The target is the hydrogenase maturation factor HypA from Campylobacter: MHELSIVQNLVSLCEKNAAKENAKEISKIEIKVGRLSGVEPHYLQSAFDVYKAGTICENAELVINLQGIVIECLECGFGGELNENDFTCPKCKSQNLKVTDGEDMYLMRLEMK

The starting antibody Fv, with VH and VL each numbered sequentially: VH: QVQLVQSGAEVKKPGASVKVSCKASGYFFNLYYIHWVRQAPGQGLEWMGRIDPADGDTKYAPRLQDRVTMTRDTSTSTVYMELSSLRSEDTAVYYCARSSIKLPLGYSVWGQGTTVTVSS VL: DVVMTQSPLSLPVTLGQPASISCKSSQSLLHSDGNNYLNWFQQRPGQSPRRLIYKASIQASGVPDRFSGSGSGTDFTLKISRVEAEDVGVYYCMQDLQDPHTFGQGTRLEIK

This is the structural model for those sequences.
Amino acid sequence: MHELSIVQNLVSLCEKNAAKENAKEISKIEIKVGRLSGVEPHYLQSAFDVYKAGTICENAELVINLQGIVIECLECGFGGELNENDFTCPKCKSQNLKVTDGEDMYLMRLEMK
Amino acid sequence: QVQLVQSGAEVKKPGASVKVSCKASGYFFNLYYIHWVRQAPGQGLEWMGRIDPADGDTKYAPRLQDRVTMTRDTSTSTVYMELSSLRSEDTAVYYCARSSIKLPLGYSVWGQGTTVTVSS
Amino acid sequence: DVVMTQSPLSLPVTLGQPASISCKSSQSLLHSDGNNYLNWFQQRPGQSPRRLIYKASIQASGVPDRFSGSGSGTDFTLKISRVEAEDVGVYYCMQDLQDPHTFGQGTRLEIK
């Protein structure tokens, strides 16, 4: 499962950051998950809840902030989120779009003790 | 900061092998494919293949599949491309580049390139 | 393999004027999901390529608004509305609909 691999990578990143700060545990992990990243938030949460046992993240809360695909229409100037995977402007139906958010997954914040 | 940083230039003799590294940082290594693309002097771009860093699954361009091997080390967030039985025609700049695994969105980030020179 | 053919291969342009680059594919790049899997990259002298356009018409983050892509099926165009000095370089189209990924031969844009 790809989500388990992502969780392993996330916990490793948490360990590296905790070592830099001489922290003993991670209490909260905030991530932003863009819709174009392909990450399934429910599966990611489930994989994290299982994997965290015995790690520096054992008592951590994982907060997943979902980010839809945000566009700017270069034809009519509409700005906003797209519905689903239809890459057309909701206002003018143009495909001449600029994606401004929703492509990637980011680690936004760590809380440590 | 999302980065792909490649190993330094190599000079090789025909028949040798070369192994180029590509170290990823600033993003979730296992979420994205790493592709290898090469560019001979004065020439265009040629796709060599890609690796899924999560499980090591690979696909190679048919024309190179007998000579190319891609591997990864998840502990260092690094992928490797090895090209064997080198010929003068393999002289090129070798790039790594990342793409989304789930959706084909082109290559969002490229390494700085590694010059490999094969000379007798 | 999908053959990608660019024209022109050399494109001298006066500063401030528009530029247009054509890319034709030997097979349709239109997927059943309604998207065309055609990308444009810019390679400035001495630099790595950078993504300009994906899915034929979607401008990548950080790319100036003067760059736009259009087309469907087998015929695609990259336009620069107003060429600037930093636009000098080689432009490539690439398809990622199927393996192997394939590139056009490149179009060298120069200021005349």
């Amino acid at each position: 499962m790809h989500e388990l691999s992502i969780v392993q990578n996330l916990v490793s990143l948490c360990e590296k950051n905790a070592a830099k700060e001489n922290a003993k545990e991670i209490s909260k992990i905030e991530i932003k998950v863009g819709r174009l990243s392909g990450v399934e938030p429910h599966y990611l949460q489930s994989a994290f809840d299982v994997y965290k046992a015995g790690t520096i993240c054992e008592n951590a809360e994982l907060v997943i902030n979902l980010q839809g695909i945000v566009i700017e229409c270069l034809e009519c100037g509409f700005g906003g989120e797209l519905n689903e995977n239809d890459f057309t402007c909701p206002k003018c139906k143009s495909q001449n779009l600029k994606v401004t958010d929703g492509e990637d997954m980011y680690l936004m914040r760590l809380e440590m003790k | 900061q999302v980065q792909l940083v490649q190993s330094g230039a190599e000079v090789k003799k025909p028949g040798a092998s070369v192994k180029v590294s590509c170290k990823a940082s600033g993003y979730f290594f296992n979420l994205y494919y790493i592709h290898w693309v090469r560019q001979a002097p004065g020439q265009g771009l040629e796709w060599m293949g890609r690796i899924d860093p999560a499980d090591g699954d690979t696909k190679y361009a048919p024309r190179l599949q007998d000579r190319v091997t891609m591997t990864r080390d998840t502990s260092t967030s690094t992928v490797y491309m090895e090209l064997s039985s080198l010929r003068s025609e393999d002289t090129a700049v070798y790039y790594c580049a990342r793409s989304s695994i789930k959706l084909p969105l082109g290559y969002s980030v490229w390494g700085q390139g590694t010059t490999v020179t094969v000379s007798s | 393999d999908v053959v990608m053919t660019q024209s022109p291969l050399s494109l001298p342009v006066t500063l401030g004027q528009p530029a247009s680059i054509s890319c034709k594919s030997s097979q349709s790049l239109l997927h059943s999901d309604g998207n065309n899997y055609l990308n444009w990259f810019q390679q400035r002298p001495g630099q790595s390529p950078r993504r300009l356009i994906y899915k034929a018409s979607i401008q990548a983050s950080g790319v100036p608004d003067r760059f736009s892509g259009s087309g469907s099926g087998t015929d695609f165009t990259l336009k620069i509305s107003r060429v600037e000095a930093e636009d000098v370089g080689v432009y490539y189209c690439m398809q990622d609909l199927q393996d192997p990924h394939t590139f056009g031969q490149g179009t060298r844009l120069e200021i005349k």

All structures here are computed, so every effect on binding is a prediction rather than a measurement.

Problem: Is predicted binding preserved in the mutant with Y to Q at position 32 of VH?

Solution: No, it's reduced. The tyrosine hydrogen-bonds to target D104, which the shorter glutamine hardly reaches, and VH L103 also loses its packing against target L36. The starting design remains the running best.

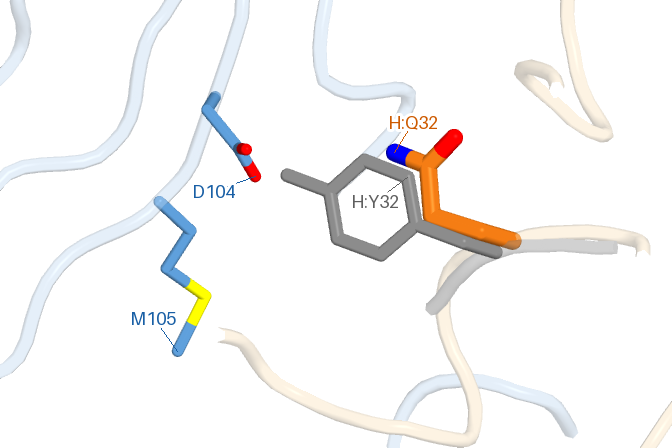
Y to Q at VH position 32, old side chain gray and new orange, with target D104 and M105 in blue. Here and below, any dashes link polar atoms that lie close in one sampled model; a bond that most other predictions lack is treated as absent in the text.

Problem: What does F to P at position 28 of VH do to predicted affinity?

Solution: It lowers it sharply. The phenylalanine lies against target L10, M105 and Y106, a largely hydrophobic patch. Proline cannot be placed reliably, so we can only infer that losing the aromatic ring or constraining the backbone is responsible.

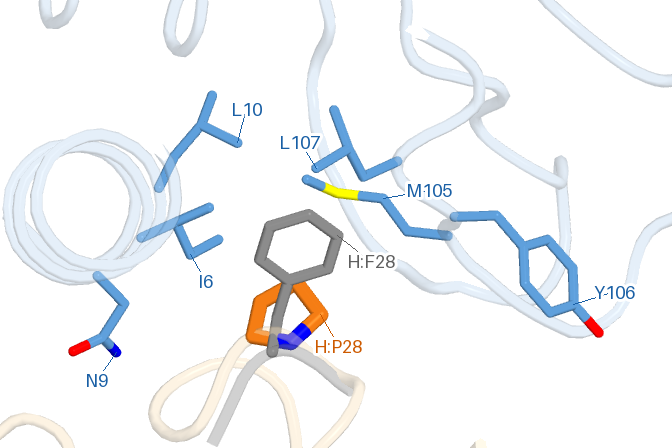
F to P at VH position 28, with target L10, M105 and Y106.

Problem: Does A to L at position 54 of VH raise predicted binding?

Solution: It doesn't; it lowers it. Alanine only grazes target H2 and S5, while leucine presses against both. These polar residues may be poor partners for a bulky hydrophobic group.

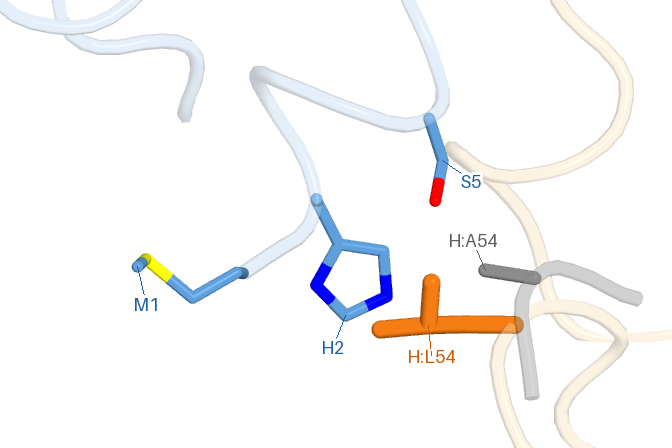
A to L at VH position 54, with target M1, H2 and S5.

Problem: Does D to N at position 52 of VH compromise modelled binding?

Solution: Yes, it does. The aspartate's faint contact with target H2 disappears, as does the packing of VH I101 against that histidine. The charge may help organize this corner.

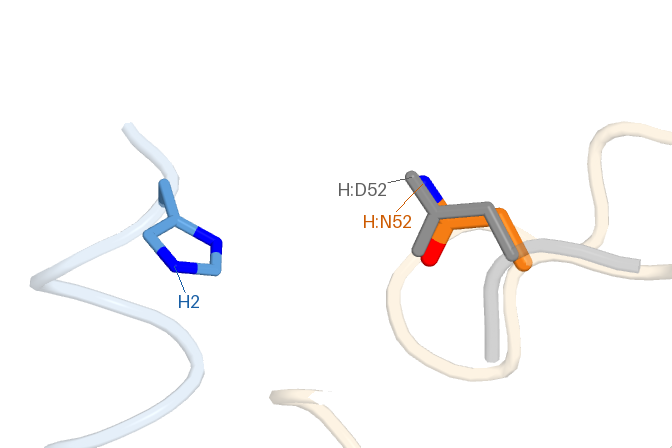
D to N at VH position 52, with target H2.

Problem: Up, down, or flat: predicted binding after K to I at position 55 of VL?

Solution: Up. Lysine scarcely meets target F87, whereas isoleucine settles against it, plausibly because a nonpolar side chain suits the ring. Elsewhere, VH F28 gains target L13 and VH L31 gains target I6, while VH L103 loses its packing with target L36. VL D65 also no longer sits near the like charge of target E72. This mutant becomes the running best.

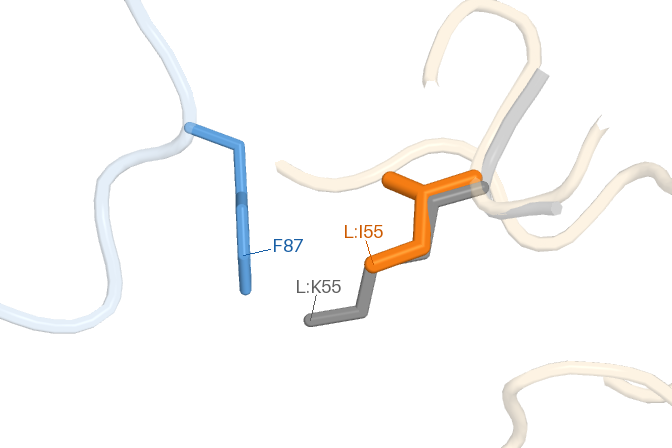
K to I at VL position 55, with target F87.

Problem: By your best estimate, does F to I at position 28 of VH strengthen, weaken or preserve binding?

Solution: It weakens it, by this prediction. The ring spans target L10, L13, M105 and Y106; isoleucine meets only target N9 and M105, apparently too short to cover the patch.

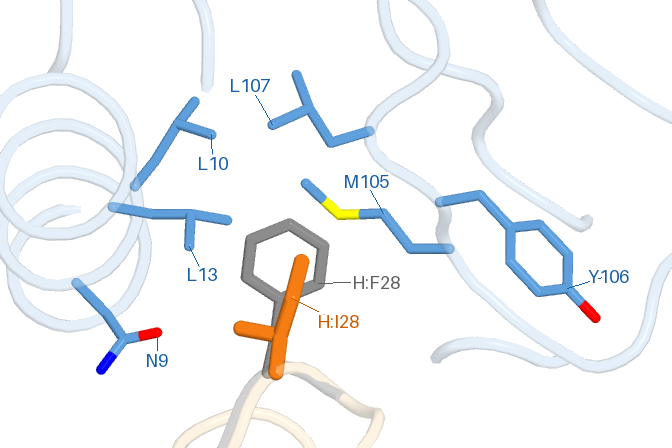
F to I at VH position 28, with target N9, L10, L13, M105 and Y106.

Problem: Is computed binding preserved with S to G at position 57 of VL?

Solution: Yes, essentially. Serine rests against target Q95 and hydrogen-bonds to its backbone; glycine instead bonds backbone to backbone with target L97. The salt bridge from VL D65 to target K98 goes, perhaps offset by VH L103 meeting target L36 and F87 and VL N35 bonding to the backbone of target N85. The edit is not kept.

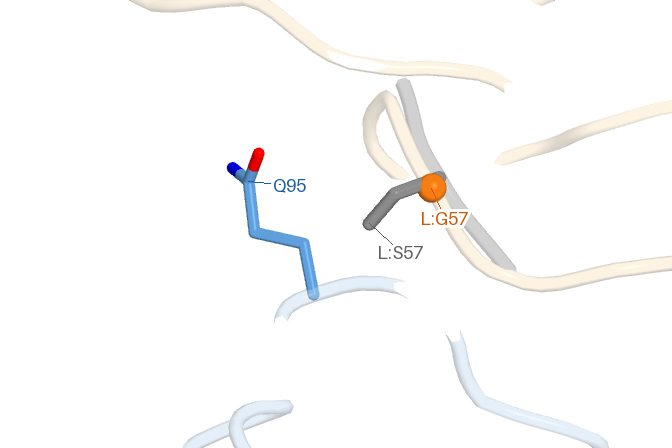
S to G at VL position 57, with target Q95.

Problem: What does A to W at position 54 of VH do to modelled affinity?

Solution: It lowers it. Tryptophan covers target M1, H2 and S5, far more than alanine does, but VH N30 loses its hydrogen bond to the backbone of target S5. As with leucine, bulk here seems unwelcome.

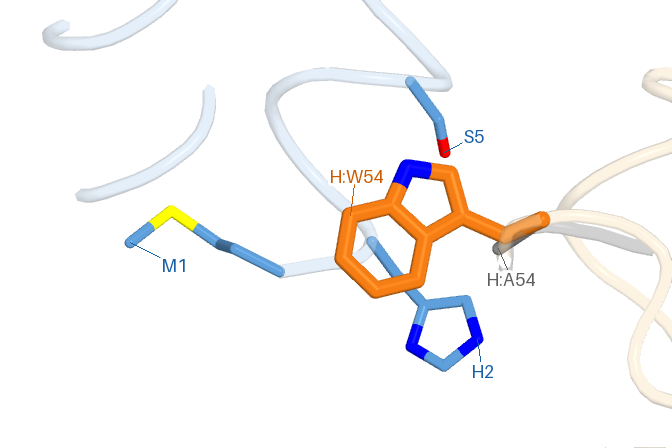
A to W at VH position 54, with target M1, H2 and S5.

Problem: Does F to M at position 28 of VH raise predicted binding?

Solution: No, it lowers it. Flexible methionine merely brushes target I6, N9, L10 and M105, giving up the ring's close fit. New contacts from VH S100 and L103 to target L36 apparently do not compensate.

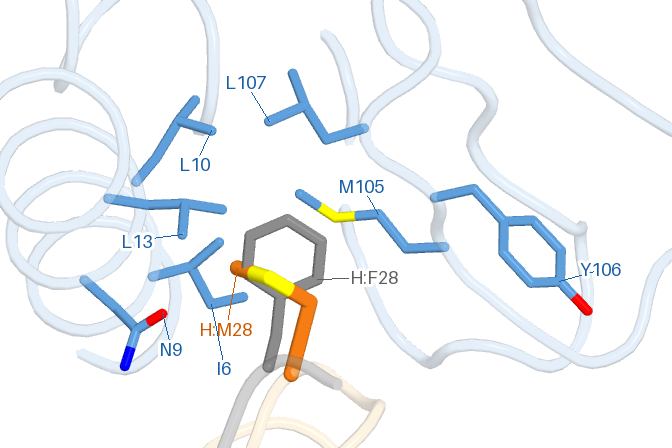
F to M at VH position 28, with target I6, N9, L10 and M105.

Problem: Does N to D at position 35 of VL compromise predicted binding?

Solution: No, it is intact. Asparagine skims target N85 and F87, and aspartate skims only the latter. VH N30, K102 and L103 gain contacts with target N9, G38 and L36 respectively, while VH L31 loses target I6 and VL Y54 loses its bond to target E103. These shifts may cancel, and the running best stands.

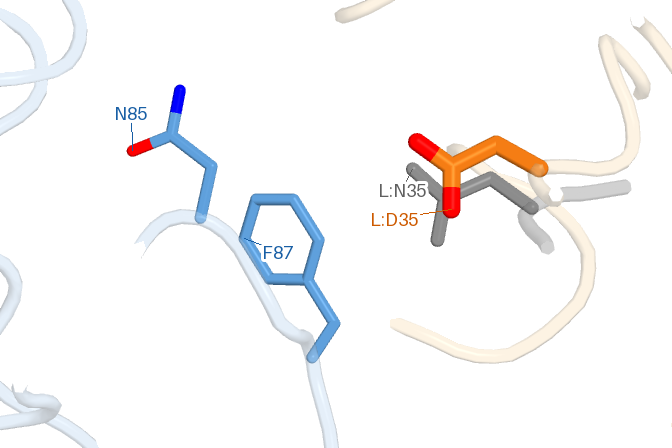
N to D at VL position 35, with target N85 and F87.

Problem: Up, down, or flat: computed binding after Y to V at position 54 of VL?

Solution: Down. This framework tyrosine hydrogen-bonds to target E103, whereas valine finds no lasting partner, and VH F28 loses target L13. A salt bridge from VL R51 to target E103 and a backbone bond from VL Q59 to target V99 appear, but seem insufficient.

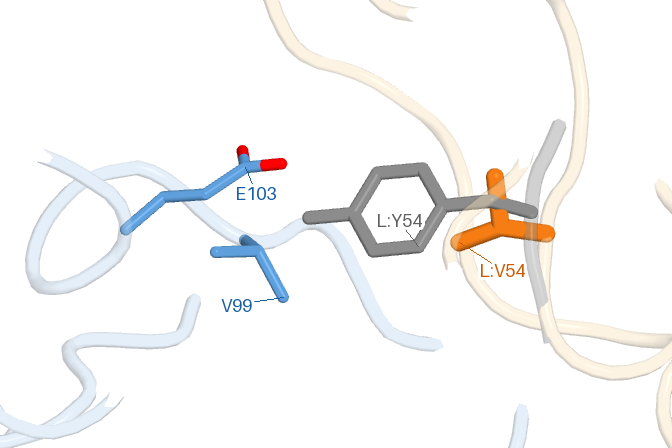
Y to V at VL position 54, with target V99 and E103.

Problem: Would you expect Y to F at position 54 of VL to strengthen, weaken or preserve binding?

Solution: It preserves it, by this estimate. The hydrogen bond to target E103 goes, but the ring leans on target V99, and VH F28 gains target L107. VL R51 and Q59 gain the same contacts as with valine, which suggests that the ring matters more than its hydroxyl. The edit is not carried forward.

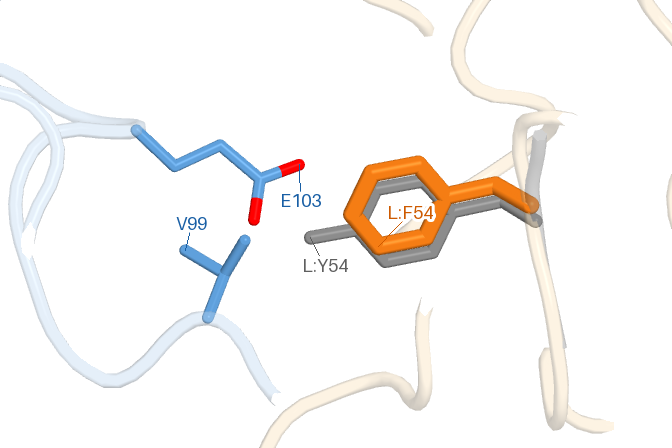
Y to F at VL position 54, with target V99 and E103.

Problem: Is modelled binding preserved with F to L at position 28 of VH?

Solution: No, it's reduced. Leucine keeps target L10 and M105 but drops L13 and Y106. VH L31 also loses target I6, though VL R51 pairs with target E103. Hydrophobicity alone seems unable to replace a broad, flat ring.

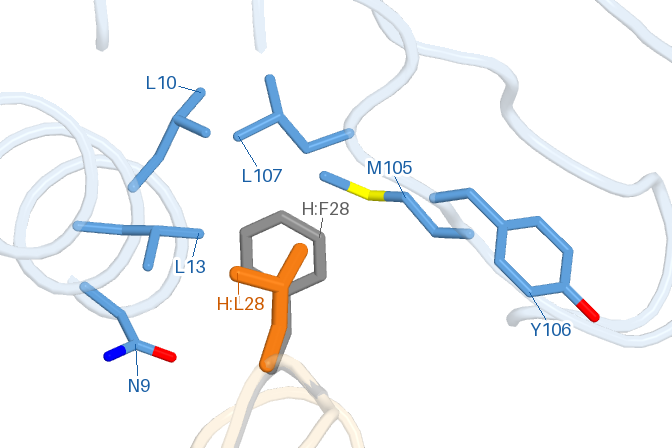
F to L at VH position 28, with target L10, L13, M105 and Y106.

Problem: What does L to V at position 31 of VH do to predicted affinity?

Solution: It leaves it about unchanged. Valine retains target I6 and V39 and adds S37, so a smaller aliphatic group seems sufficient. VH F28, VH S100 and VL R51 gain contacts with target L107, L36 and E103 respectively, to no clear benefit. The running best keeps leucine.

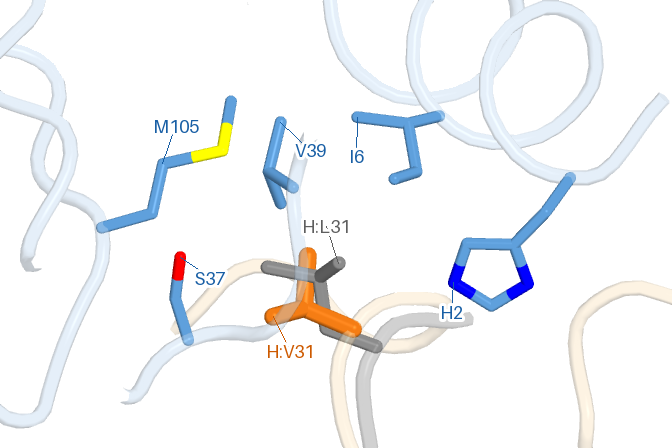
L to V at VH position 31, with target I6, S37 and V39.

Problem: Does L to Y at position 103 of VH raise predicted binding?

Solution: It does, by a large margin. Leucine hardly reaches target L36, while tyrosine lies against it. Nearby, VH L105 gains packing with target L36 and E103, and VL R51 forms a salt bridge to target E103 as VL Y54 loses its hydrogen bond there. The larger ring may seat the whole CDR-H3 loop better. This mutant becomes the running best.

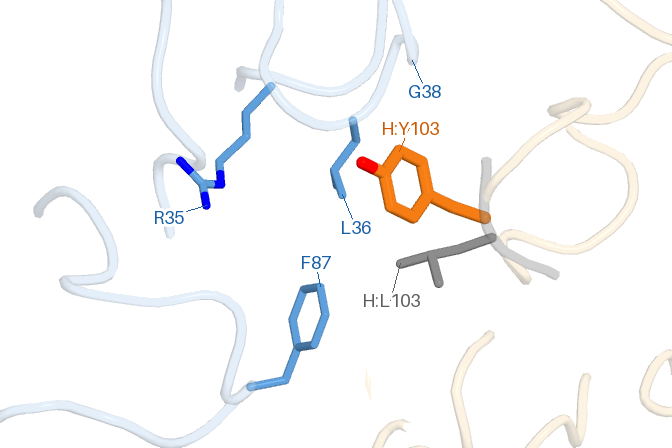
L to Y at VH position 103, with target R35, L36, G38 and F87.

Problem: Does S to N at position 57 of VL compromise computed binding?

Solution: No, it is intact. Both small polar residues rest against target Q95 and hydrogen-bond to its backbone. VH L31 loses target I6 at no apparent cost. Serine stays.

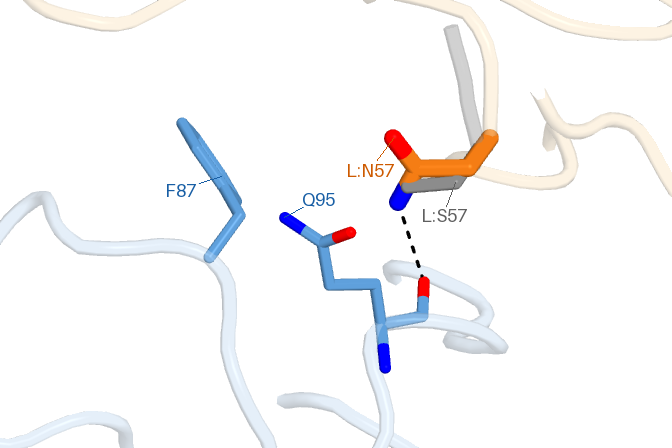
S to N at VL position 57, with target F87 and Q95.

Problem: Up, down, or flat: predicted binding after I to M at position 55 of VL?

Solution: Flat. Both side chains sit against target F87, suggesting that nonpolar character matters more here than exact shape. VH N30 trades packing for a hydrogen bond at target S5. Isoleucine stays.

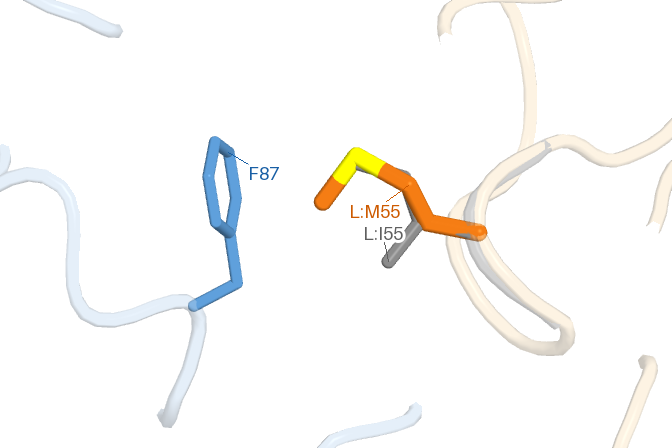
I to M at VL position 55, with target F87.

The best design overall carries K to I at position 55 of VL and L to Y at position 103 of VH. It is predicted to bind far better than the start, with a confidently modelled interface.

Its sequence: VH: QVQLVQSGAEVKKPGASVKVSCKASGYFFNLYYIHWVRQAPGQGLEWMGRIDPADGDTKYAPRLQDRVTMTRDTSTSTVYMELSSLRSEDTAVYYCARSSIKYPLGYSVWGQGTTVTVSS VL: DVVMTQSPLSLPVTLGQPASISCKSSQSLLHSDGNNYLNWFQQRPGQSPRRLIYIASIQASGVPDRFSGSGSGTDFTLKISRVEAEDVGVYYCMQDLQDPHTFGQGTRLEIK

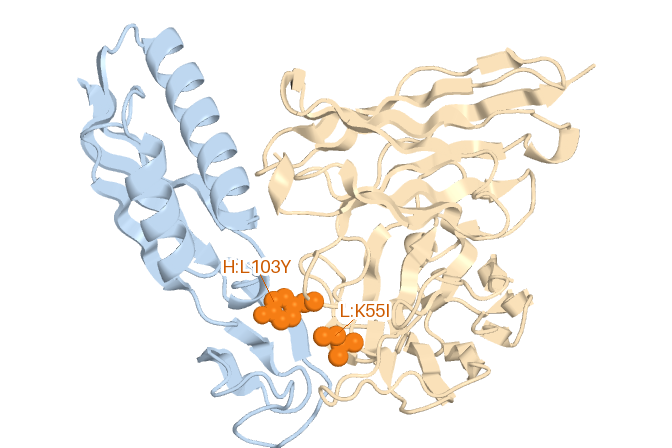
The final complex, with the target pale blue, the binder pale orange and the edited side chains as orange spheres.

What, then, does HypA want from a binder? The predictions favor hydrophobic packing at three sites. Phenylalanine at VH 28 covers target L10, M105 and Y106. Tyrosine at VH 103 joins VH L105 against target L36. Isoleucine or methionine at VL 55 meets target F87, alongside VL I58.

Around these, the models accept leucine or valine at VH 31 and serine, asparagine or glycine at VL 57, and they prefer an aromatic ring at VL 54. The favored design also gives the target's charges partners: VH Y32 and R98 for target D104, VL R51 for target E103, and VL D65 for target K98.

The predictions argue against proline or other nonaromatic replacements at VH 28, glutamine at VH 32, asparagine at VH 52 and valine at VL 54. They also disfavor bulk at VH 54, where more contact comes with weaker predicted binding.